# Fitting a helical minibinder to an aldehyde-activating protein

A site that mixes nonpolar and polar groups poses two problems at once. A binder must cover the hydrophobic surface closely enough to exclude water, while leaving nearby histidines, charged side chains and backbone groups either solvated or paired. The target here, an aldehyde-activating protein from Pseudomonadota, presents such a site to an 81-residue minibinder: a floor of β-strands bordered by loops.

Target sequence: MTMATQHYTGSCQCGAVAFEADLDLDRTVTCNCSRCRKLGSILAFTPESSFSLNEGGETALNEYRFNTHKITHLFCATCGIEPMARATAPDGTPTVAVNVRCLDGVDLKSLTPHEHDGASA

Starting binder sequence: GPGGEEERRERDERIQNRLLVQAFEEVIAEGEPDERRAFRRAMRRARRRLRRAGVPPDIDDDYSLFLFAAFLTPLDAYRRQ

Co-folded model of the target and the binder:
Amino acid sequence: MTMATQHYTGSCQCGAVAFEADLDLDRTVTCNCSRCRKLGSILAFTPESSFSLNEGGETALNEYRFNTHKITHLFCATCGIEPMARATAPDGTPTVAVNVRCLDGVDLKSLTPHEHDGASA
Amino acid sequence: GPGGEEERRERDERIQNRLLVQAFEEVIAEGEPDERRAFRRAMRRARRRLRRAGVPPDIDDDYSLFLFAAFLTPLDAYRRQ
Repeated sequence: MTMATQHYTGSCQCGAVAFEADLDLDRTVTCNCSRCRKLGSILAFTPESSFSLNEGGETALNEYRFNTHKITHLFCATCGIEPMARATAPDGTPTVAVNVRCLDGVDLKSLTPHEHDGASA
Repeated sequence: GPGGEEERRERDERIQNRLLVQAFEEVIAEGEPDERRAFRRAMRRARRRLRRAGVPPDIDDDYSLFLFAAFLTPLDAYRRQ
């Protein structure tokens, strides 16, 4: 593992949502909050400026928000996979949480995610 | 009263974000070595201050991931040791 940002591609299961992102996979997170624990997602965070969707990808996604609605969870309307979520970071930066399970060519067992205790928040 | 709910909400969110960042910076400066304890301590501190300021203290567990991600970079110094 390197501690460097690299460029990745990924998609939902059916391919309707495909994306590219610059990510540092040495900085991944799992969360036990009510949604993340059910998804089983492993997240990496990147500015929106370093993330892009395929043409048509925005309309292929459905939104889900709960609690204070600060997070927009985005899942494929066809296959149900959630490849990402969006929010504004505290410094005002538009930010994407990318589900790294959706990345092409990544050995998930090689990851060492930080465990975030979202359930106690 | 002409105060738009959106204007009030935006002001509250700015105060929330400012007090959260301040609390995280303080806890880091205090030298808490455990990332989970640091995060929980900062959240408690920020919520207490928000209540005193009359700003809603309800920061949900979903958004806490984005706060944690923003916090991770300052804590990365533990890894250089």

All structures and binding outcomes described here are computed predictions, not measurements.

In the starting model, the binder's third helix sets Leu65 and Phe66 against the strands around target Phe45. The first helix meets target Lys70 and Pro90, and the second runs beside target His114 to His116. Target residues are labelled as such throughout; all others belong to the binder. Each trial is compared with the parent sequence, the best design so far, and its mutations are kept only if it ranks higher.

## The rim at target His116 and Pro90

Trial 1, Ser64Tyr, scores below the parent sequence. Ser64, in the third helix, hydrogen-bonds to target His116, whereas the tyrosine finds no lasting partner. The binder shifts, and Phe39 also loses its contact with that histidine, suggesting that the larger ring is poorly accommodated in this background.

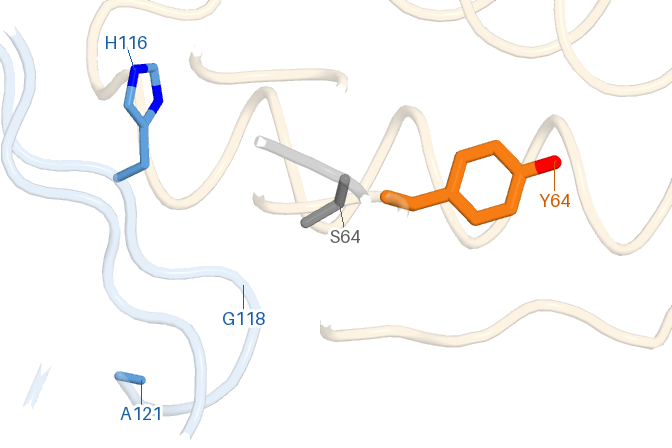
Ser64Tyr beside target His116, Gly118 and Ala121, with the old side chain in gray, the new one in orange and target residues in blue. In every panel, a dashed line is a polar contact in that particular model; the text counts only contacts that most of the models share.

Trial 2 makes Asn17Phe + Leu67Ile, a predicted loss. The original residues, from the first and third helices, both rest against target Pro90. The variant cannot be placed reliably on the target, so the effect of the added ring cannot be separated from that of the altered branching.

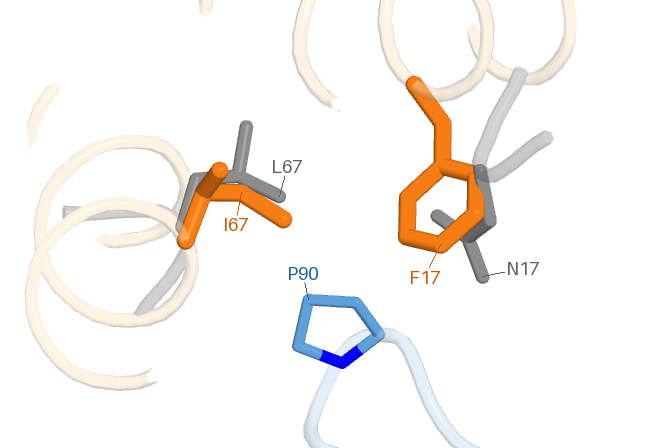
Asn17Phe + Leu67Ile around target Pro90.

## The strand floor and its bordering loops

In trial 3, Phe66Arg + Leu67Ser ranks far lower. Phe66 lies among target Phe45, Ile71, Ala87, Thr95 and Ala97, while Leu67 covers target Pro90. No dependable arrangement emerges for the variant. Burying a charge in a largely nonpolar pocket is probably costly, though losing the leucine may also contribute.

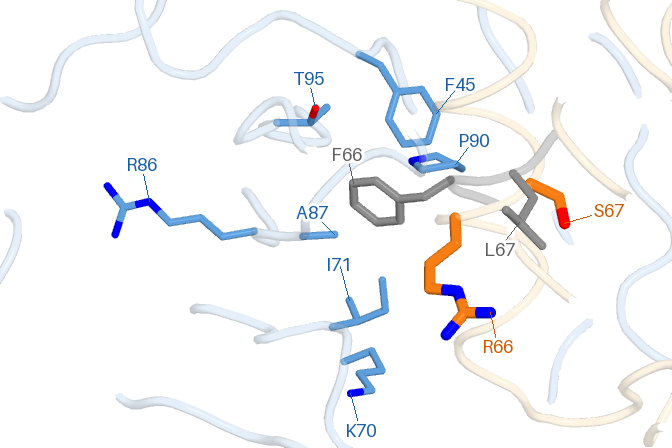
Phe66Arg + Leu67Ser with target residues including Phe45, Ile71, Ala87 and Pro90.

Glu13Lys + Asn17Val, trial 4, is expected to hurt. Glu13 has no persistent contact at this stage, and Asn17 touches target Pro90. Repulsion between the new lysine and target Lys70 is conceivable, but the variant's position is too uncertain to show a cause.

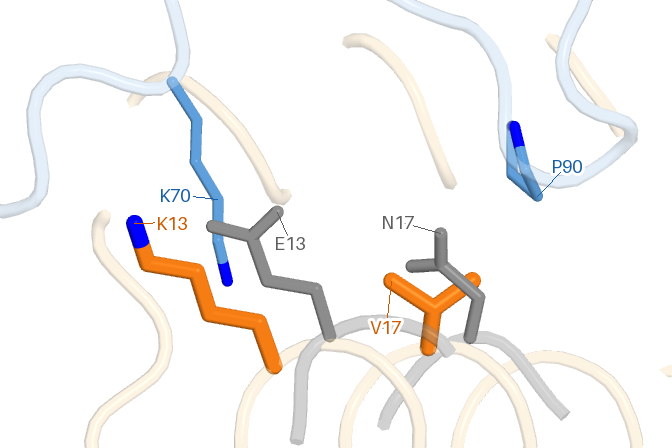
Glu13Lys + Asn17Val near target Lys70 and Pro90.

Trial 5, Asp61Asn + Tyr63Asn, gives a large predicted loss. At the start of the third helix, Asp61 touches target Cys33 and hydrogen-bonds to target Asn67. Tyr63 lies against target Lys70 and Ile71 and bonds to the backbone of target Thr88. The new contacts are unresolved, and either the missing charge or the missing ring could be responsible.

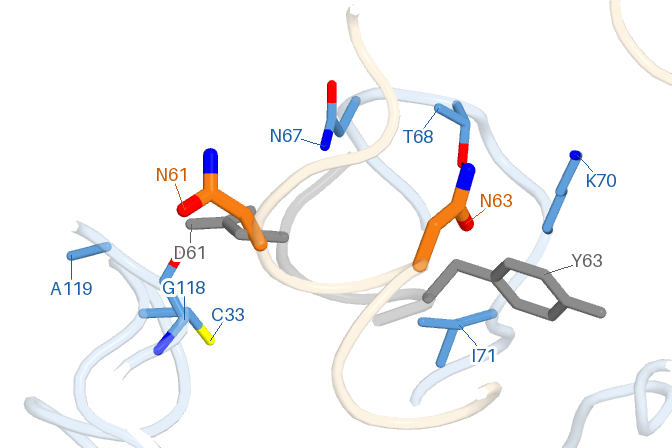
Asp61Asn + Tyr63Asn with target residues including Cys33, Asn67, Lys70 and Ile71.

With Leu65Tyr + Arg79Leu, trial 6 scores far below the parent sequence. Leu65 fits between target Val29, Cys31, Phe45 and His116, while Arg79 has no steady partner. The variant yields no trustworthy complex. Crowding by the bulkier, hydroxyl-bearing tyrosine is a plausible cause, although that mutation is not tested alone.

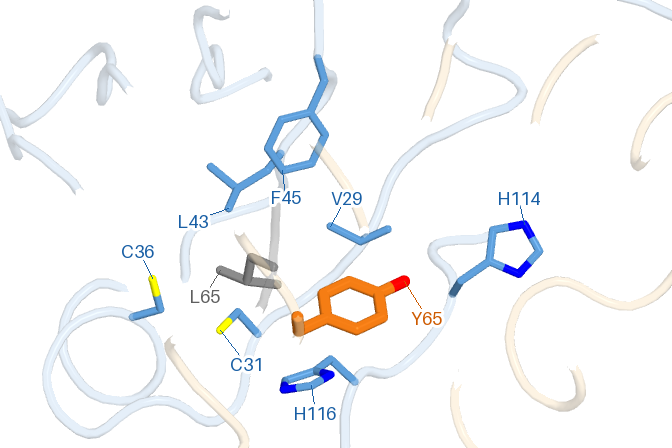
Leu65Tyr among target residues including Val29, Cys31, Phe45 and His116.

Trial 7 introduces Phe39Ser + Asp62Pro and ranks much lower. Phe39, in the second helix, contacts target His116, and Asp62 lies against the target's Phe66 and Ile71. Where the replacements sit is uncertain. Serine gives up aromatic surface, and proline removes a carboxylate while constraining the backbone, so both may do harm.

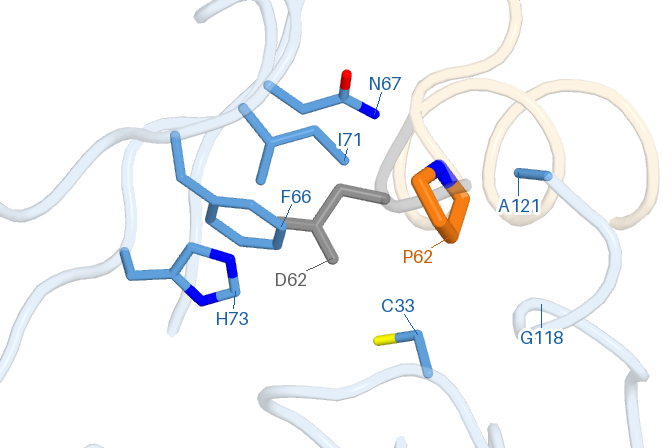
Asp62Pro near target Phe66, Asn67, Ile71 and His73.

Trial 8, Phe66Trp + Pro74Phe, scores above the parent sequence, and both mutations are kept. Trp66 retains the phenylalanine's partners and also reaches target Ala85, Arg86 and Val96. Position 74 makes no steady contact before or after. Fuller occupation of the pocket is an attractive explanation, but replacing a helical proline may matter too, since Leu72 now touches target His114 and Asp76 settles against target Arg27.

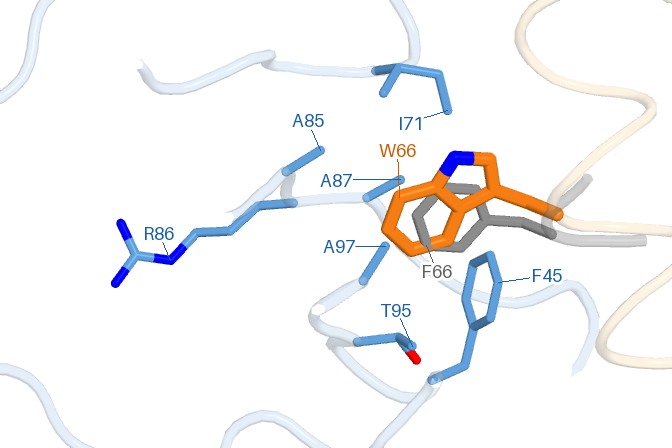
Phe66Trp among target Phe45, Ile71, Ala85, Arg86, Ala87, Thr95 and Ala97.

## The perimeter, from target Arg27 to Pro90

Asn17Lys + Asp76Trp leaves the ranking about unchanged in trial 9 and is not retained. Lys17 only grazes target Pro90 and Gly92, where asparagine rested on the proline. Trp76 gives up the salt bridge to target Arg27 but lies against that arginine and target His114. Either both changes are tolerated or their effects cancel.

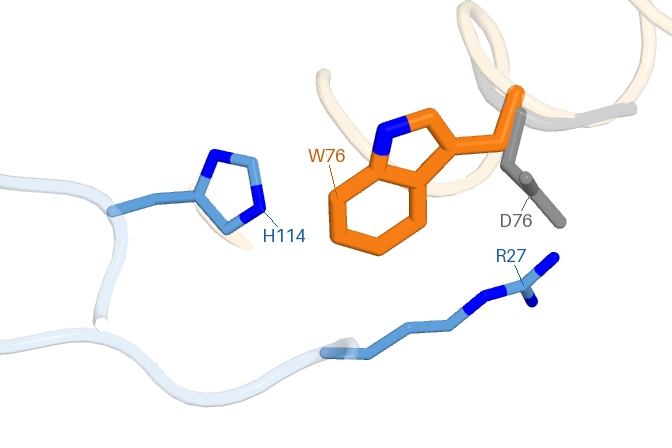
Asp76Trp beside target Arg27 and His114.

Trial 10, Ser64Ala, scores about level with the parent sequence, so serine stays. The hydrogen bond to target His116 gives way to a glancing contact. That bond appears dispensable, although adjustments elsewhere, including a salt bridge from Glu35 to target Arg27, may compensate.

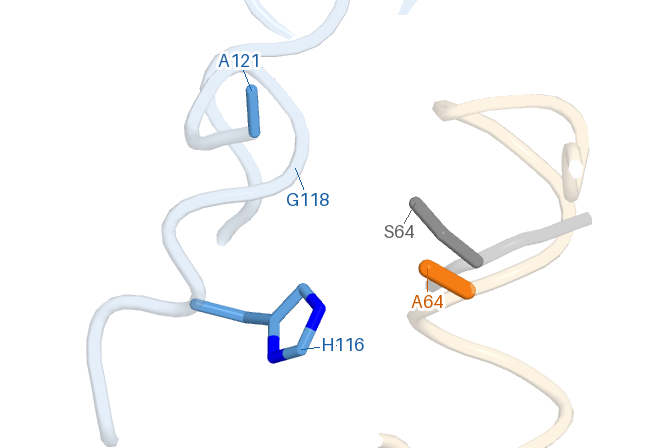
Ser64Ala near target His116, Gly118 and Ala121.

In trial 11, Asn17Asp is expected to help and joins the parent sequence. Aspartate rests on target Pro90 just as asparagine does, so the local contact does not explain the gain. Elsewhere, Val21 reaches target Asp91 and Glu35 pairs with target Arg27, while Ala70 leaves target Pro90. The added charge, at nearly constant size, may alter how the helices sit.

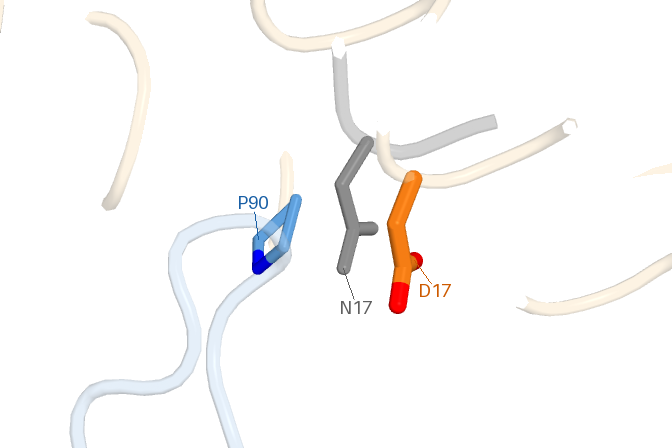
Asn17Asp against target Pro90.

## The target's Thr68 loop and His114 strand

Trial 12, Asp60Val + Leu65Ser, ranks lower. Asp60, in the loop before the third helix, touches target Asn67 and hydrogen-bonds to the side chain and backbone of target Thr68; valine keeps none of this. Ser65 still meets target Phe45 and His116 but no longer reaches target Val29 or Cys31. Polar and nonpolar contacts disappear together, and either could account for the result.

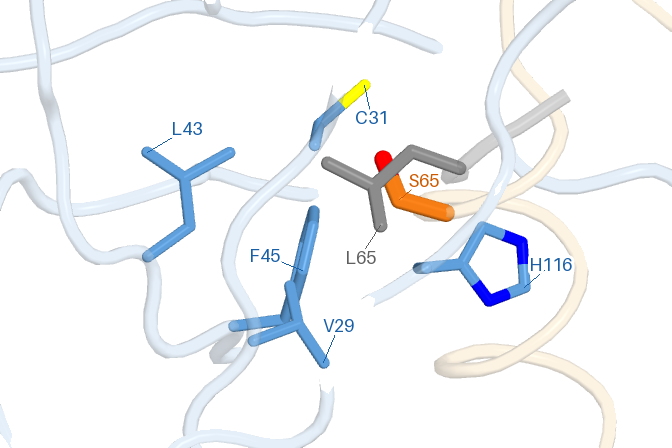
Leu65Ser with target Val29, Cys31, Leu43, Phe45 and His116.

Trial 13 combines Arg36Glu + Asp58Asn for a predicted gain, and both are carried forward. In the second helix, position 36 exchanges a hydrogen bond to the backbone of target Glu115 for one to target His114. In the loop, Asn58 lies against target Thr68 and Lys70, where aspartate had no steady contact, and Asp60 moves its hydrogen bonding from target Thr68 to Asn67. The polar groups seem better matched, but neither mutation can claim the credit alone.

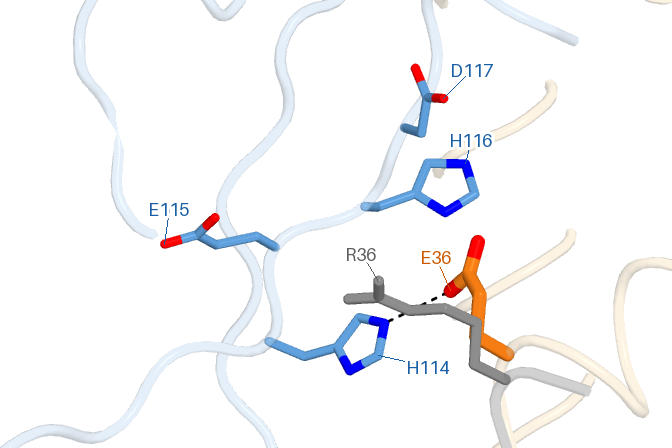
Arg36Glu beside target His114, Glu115, His116 and Asp117.

## The first helix and the flanks of the third

Asp17Arg + Arg80Pro, trial 14, is expected to hurt greatly. Position 17 still touches target Pro90, and position 80 has no steady contact in either form. However, Glu13 loses the salt bridge it now makes with target Lys70, and Leu20 and Val21 leave target Pro90 and Asp91, respectively. The long arginine may displace the first helix, while proline may disturb the end of the third.

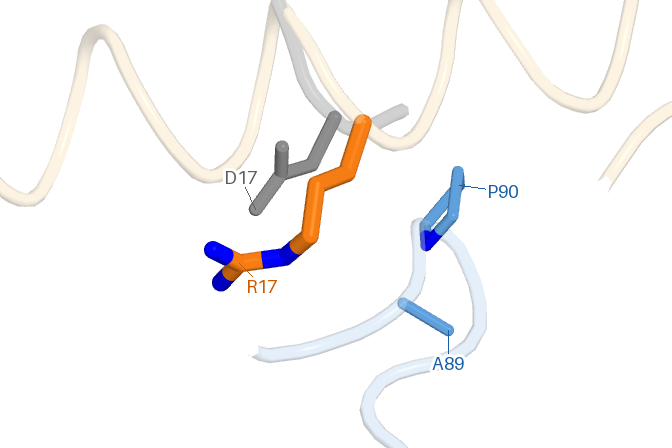
Asp17Arg next to target Ala89 and Pro90.

Trial 15, Val21Phe + Asp62Glu, scores below the parent sequence. Phe21 keeps valine's contact with target Asp91 but loses target Pro90. Glu62 preserves the hydrogen bond to target His73 and adds packing against that residue and target Cys33. These contacts offer no clear explanation, and they show that touching more of the target need not improve a prediction.

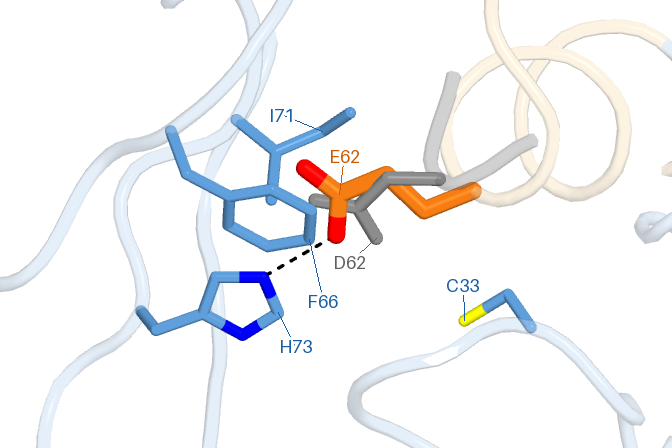
Asp62Glu among target Cys33, Phe66, Ile71 and His73.

In trial 16, Glu13Asp + Ser64Tyr ranks higher and becomes the parent sequence. The shorter Asp13 keeps the salt bridge to target Lys70. Tyr64 replaces serine's hydrogen bond with packing against target His116 and Ala121, although Leu65 loses touch with target Val29. The same tyrosine is a predicted loss in trial 1, so the intervening mutations, or Asp13 itself, may give the ring a seat that it lacks in the starting design.

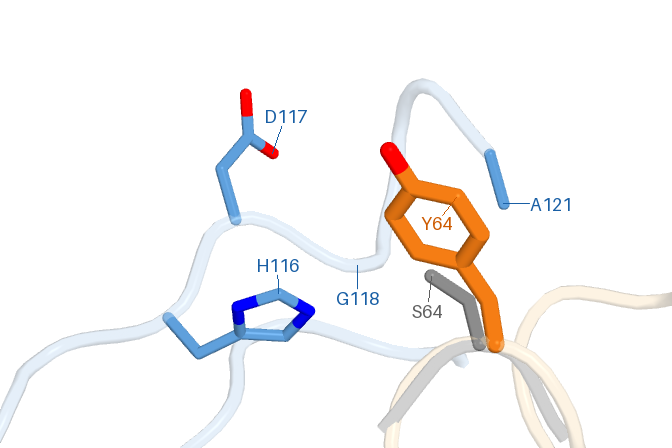
Ser64Tyr beside target His116, Asp117, Gly118 and Ala121.

## The third helix near target Arg27

Trial 17 makes Phe74Val + Asp76Pro, a predicted loss. Phe74 by now rests on target Asp91, whereas valine only brushes target Asp91 and Thr93. Pro76 forfeits the salt bridge to target Arg27, and Leu72 also leaves that arginine. Because trial 9 loses the same bridge without a net penalty, helix distortion or reduced packing seems a likelier cause than charge alone.

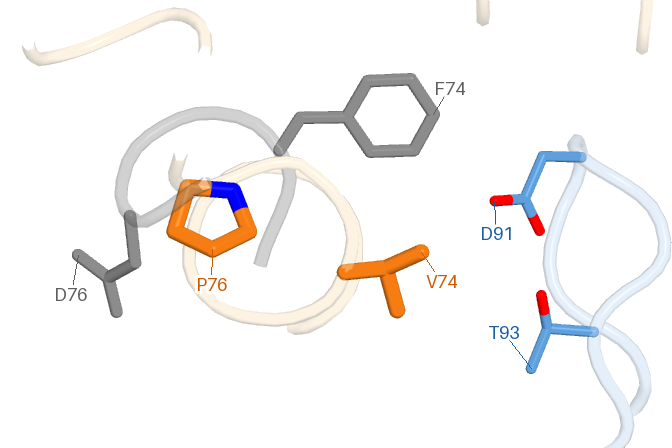
Phe74Val + Asp76Pro with target Asp91 and Thr93, the old binder superimposed on the new pose.

With Asp13Glu + Leu72Gly, trial 18 shows no appreciable change, and the parent sequence stands. Either acid at position 13 pairs with target Lys70, while glycine keeps only a trace of leucine's contact with target Arg27. Unless the effects offset each other, neither the acid's length nor this peripheral leucine matters much.

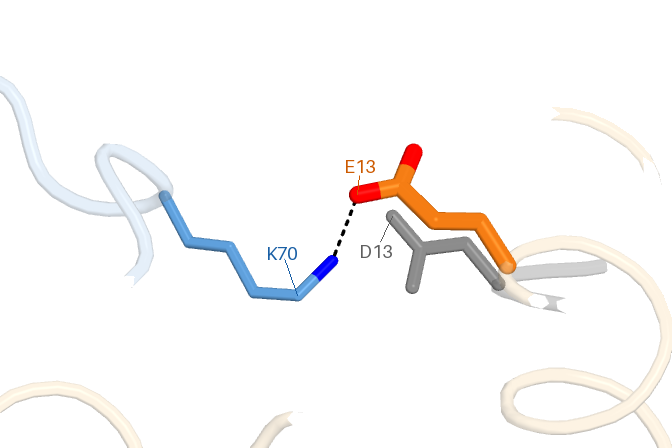
Asp13Glu opposite target Lys70.

## The interface as a whole

The best design is the one from trial 16, carrying Glu13Asp + Asn17Asp + Arg36Glu + Asp58Asn + Ser64Tyr + Phe66Trp + Pro74Phe. It ranks far higher than the starting design, and its interface is predicted with confidence.

Final binder sequence: GPGGEEERRERDDRIQDRLLVQAFEEVIAEGEPDEERAFRRAMRRARRRLRRAGVPPNIDDDYYLWLFAAFLTFLDAYRRQ

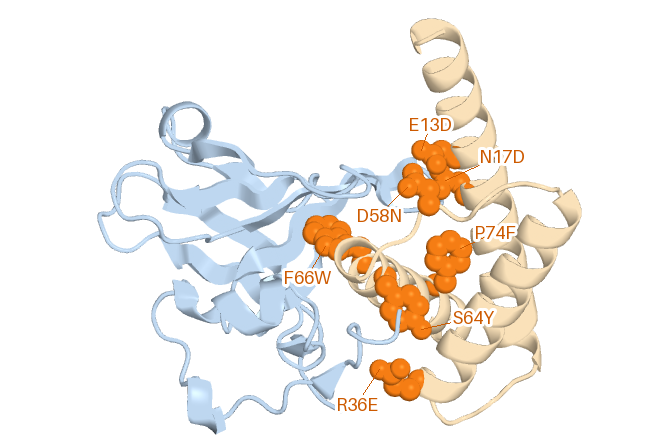
The final complex, with the target in pale blue, the binder in pale orange and side chains that differ from the start as orange spheres.

The predictions favor a nonpolar center on the third helix: leucine at 65 against target Cys31 and Phe45, a large aromatic at 66 over the strands, and leucine at 67 beside target Pro90. Tryptophan at 66 and phenylalanine at 74 are favored as a pair. Asp61, Asp62 and Tyr63 meet the neighboring loops and appear worth preserving, although the evidence comes from combined mutations.

Around this center, the predictions favor an acid of either length at 13 facing target Lys70, and aspartate at 17, the only gain traced to a single mutation. They also favor glutamate at 36 toward target His114 together with asparagine at 58 near target Thr68. Tyrosine at 64 depends on its background, and position 72 appears permissive.

The designs that rank lower suggest what to avoid: charged or polar replacements at 65 to 67, loss of the aromatic rings at 39 and 63, and new prolines in the third helix. Each of these is tested alongside another mutation, so its individual cost remains an inference.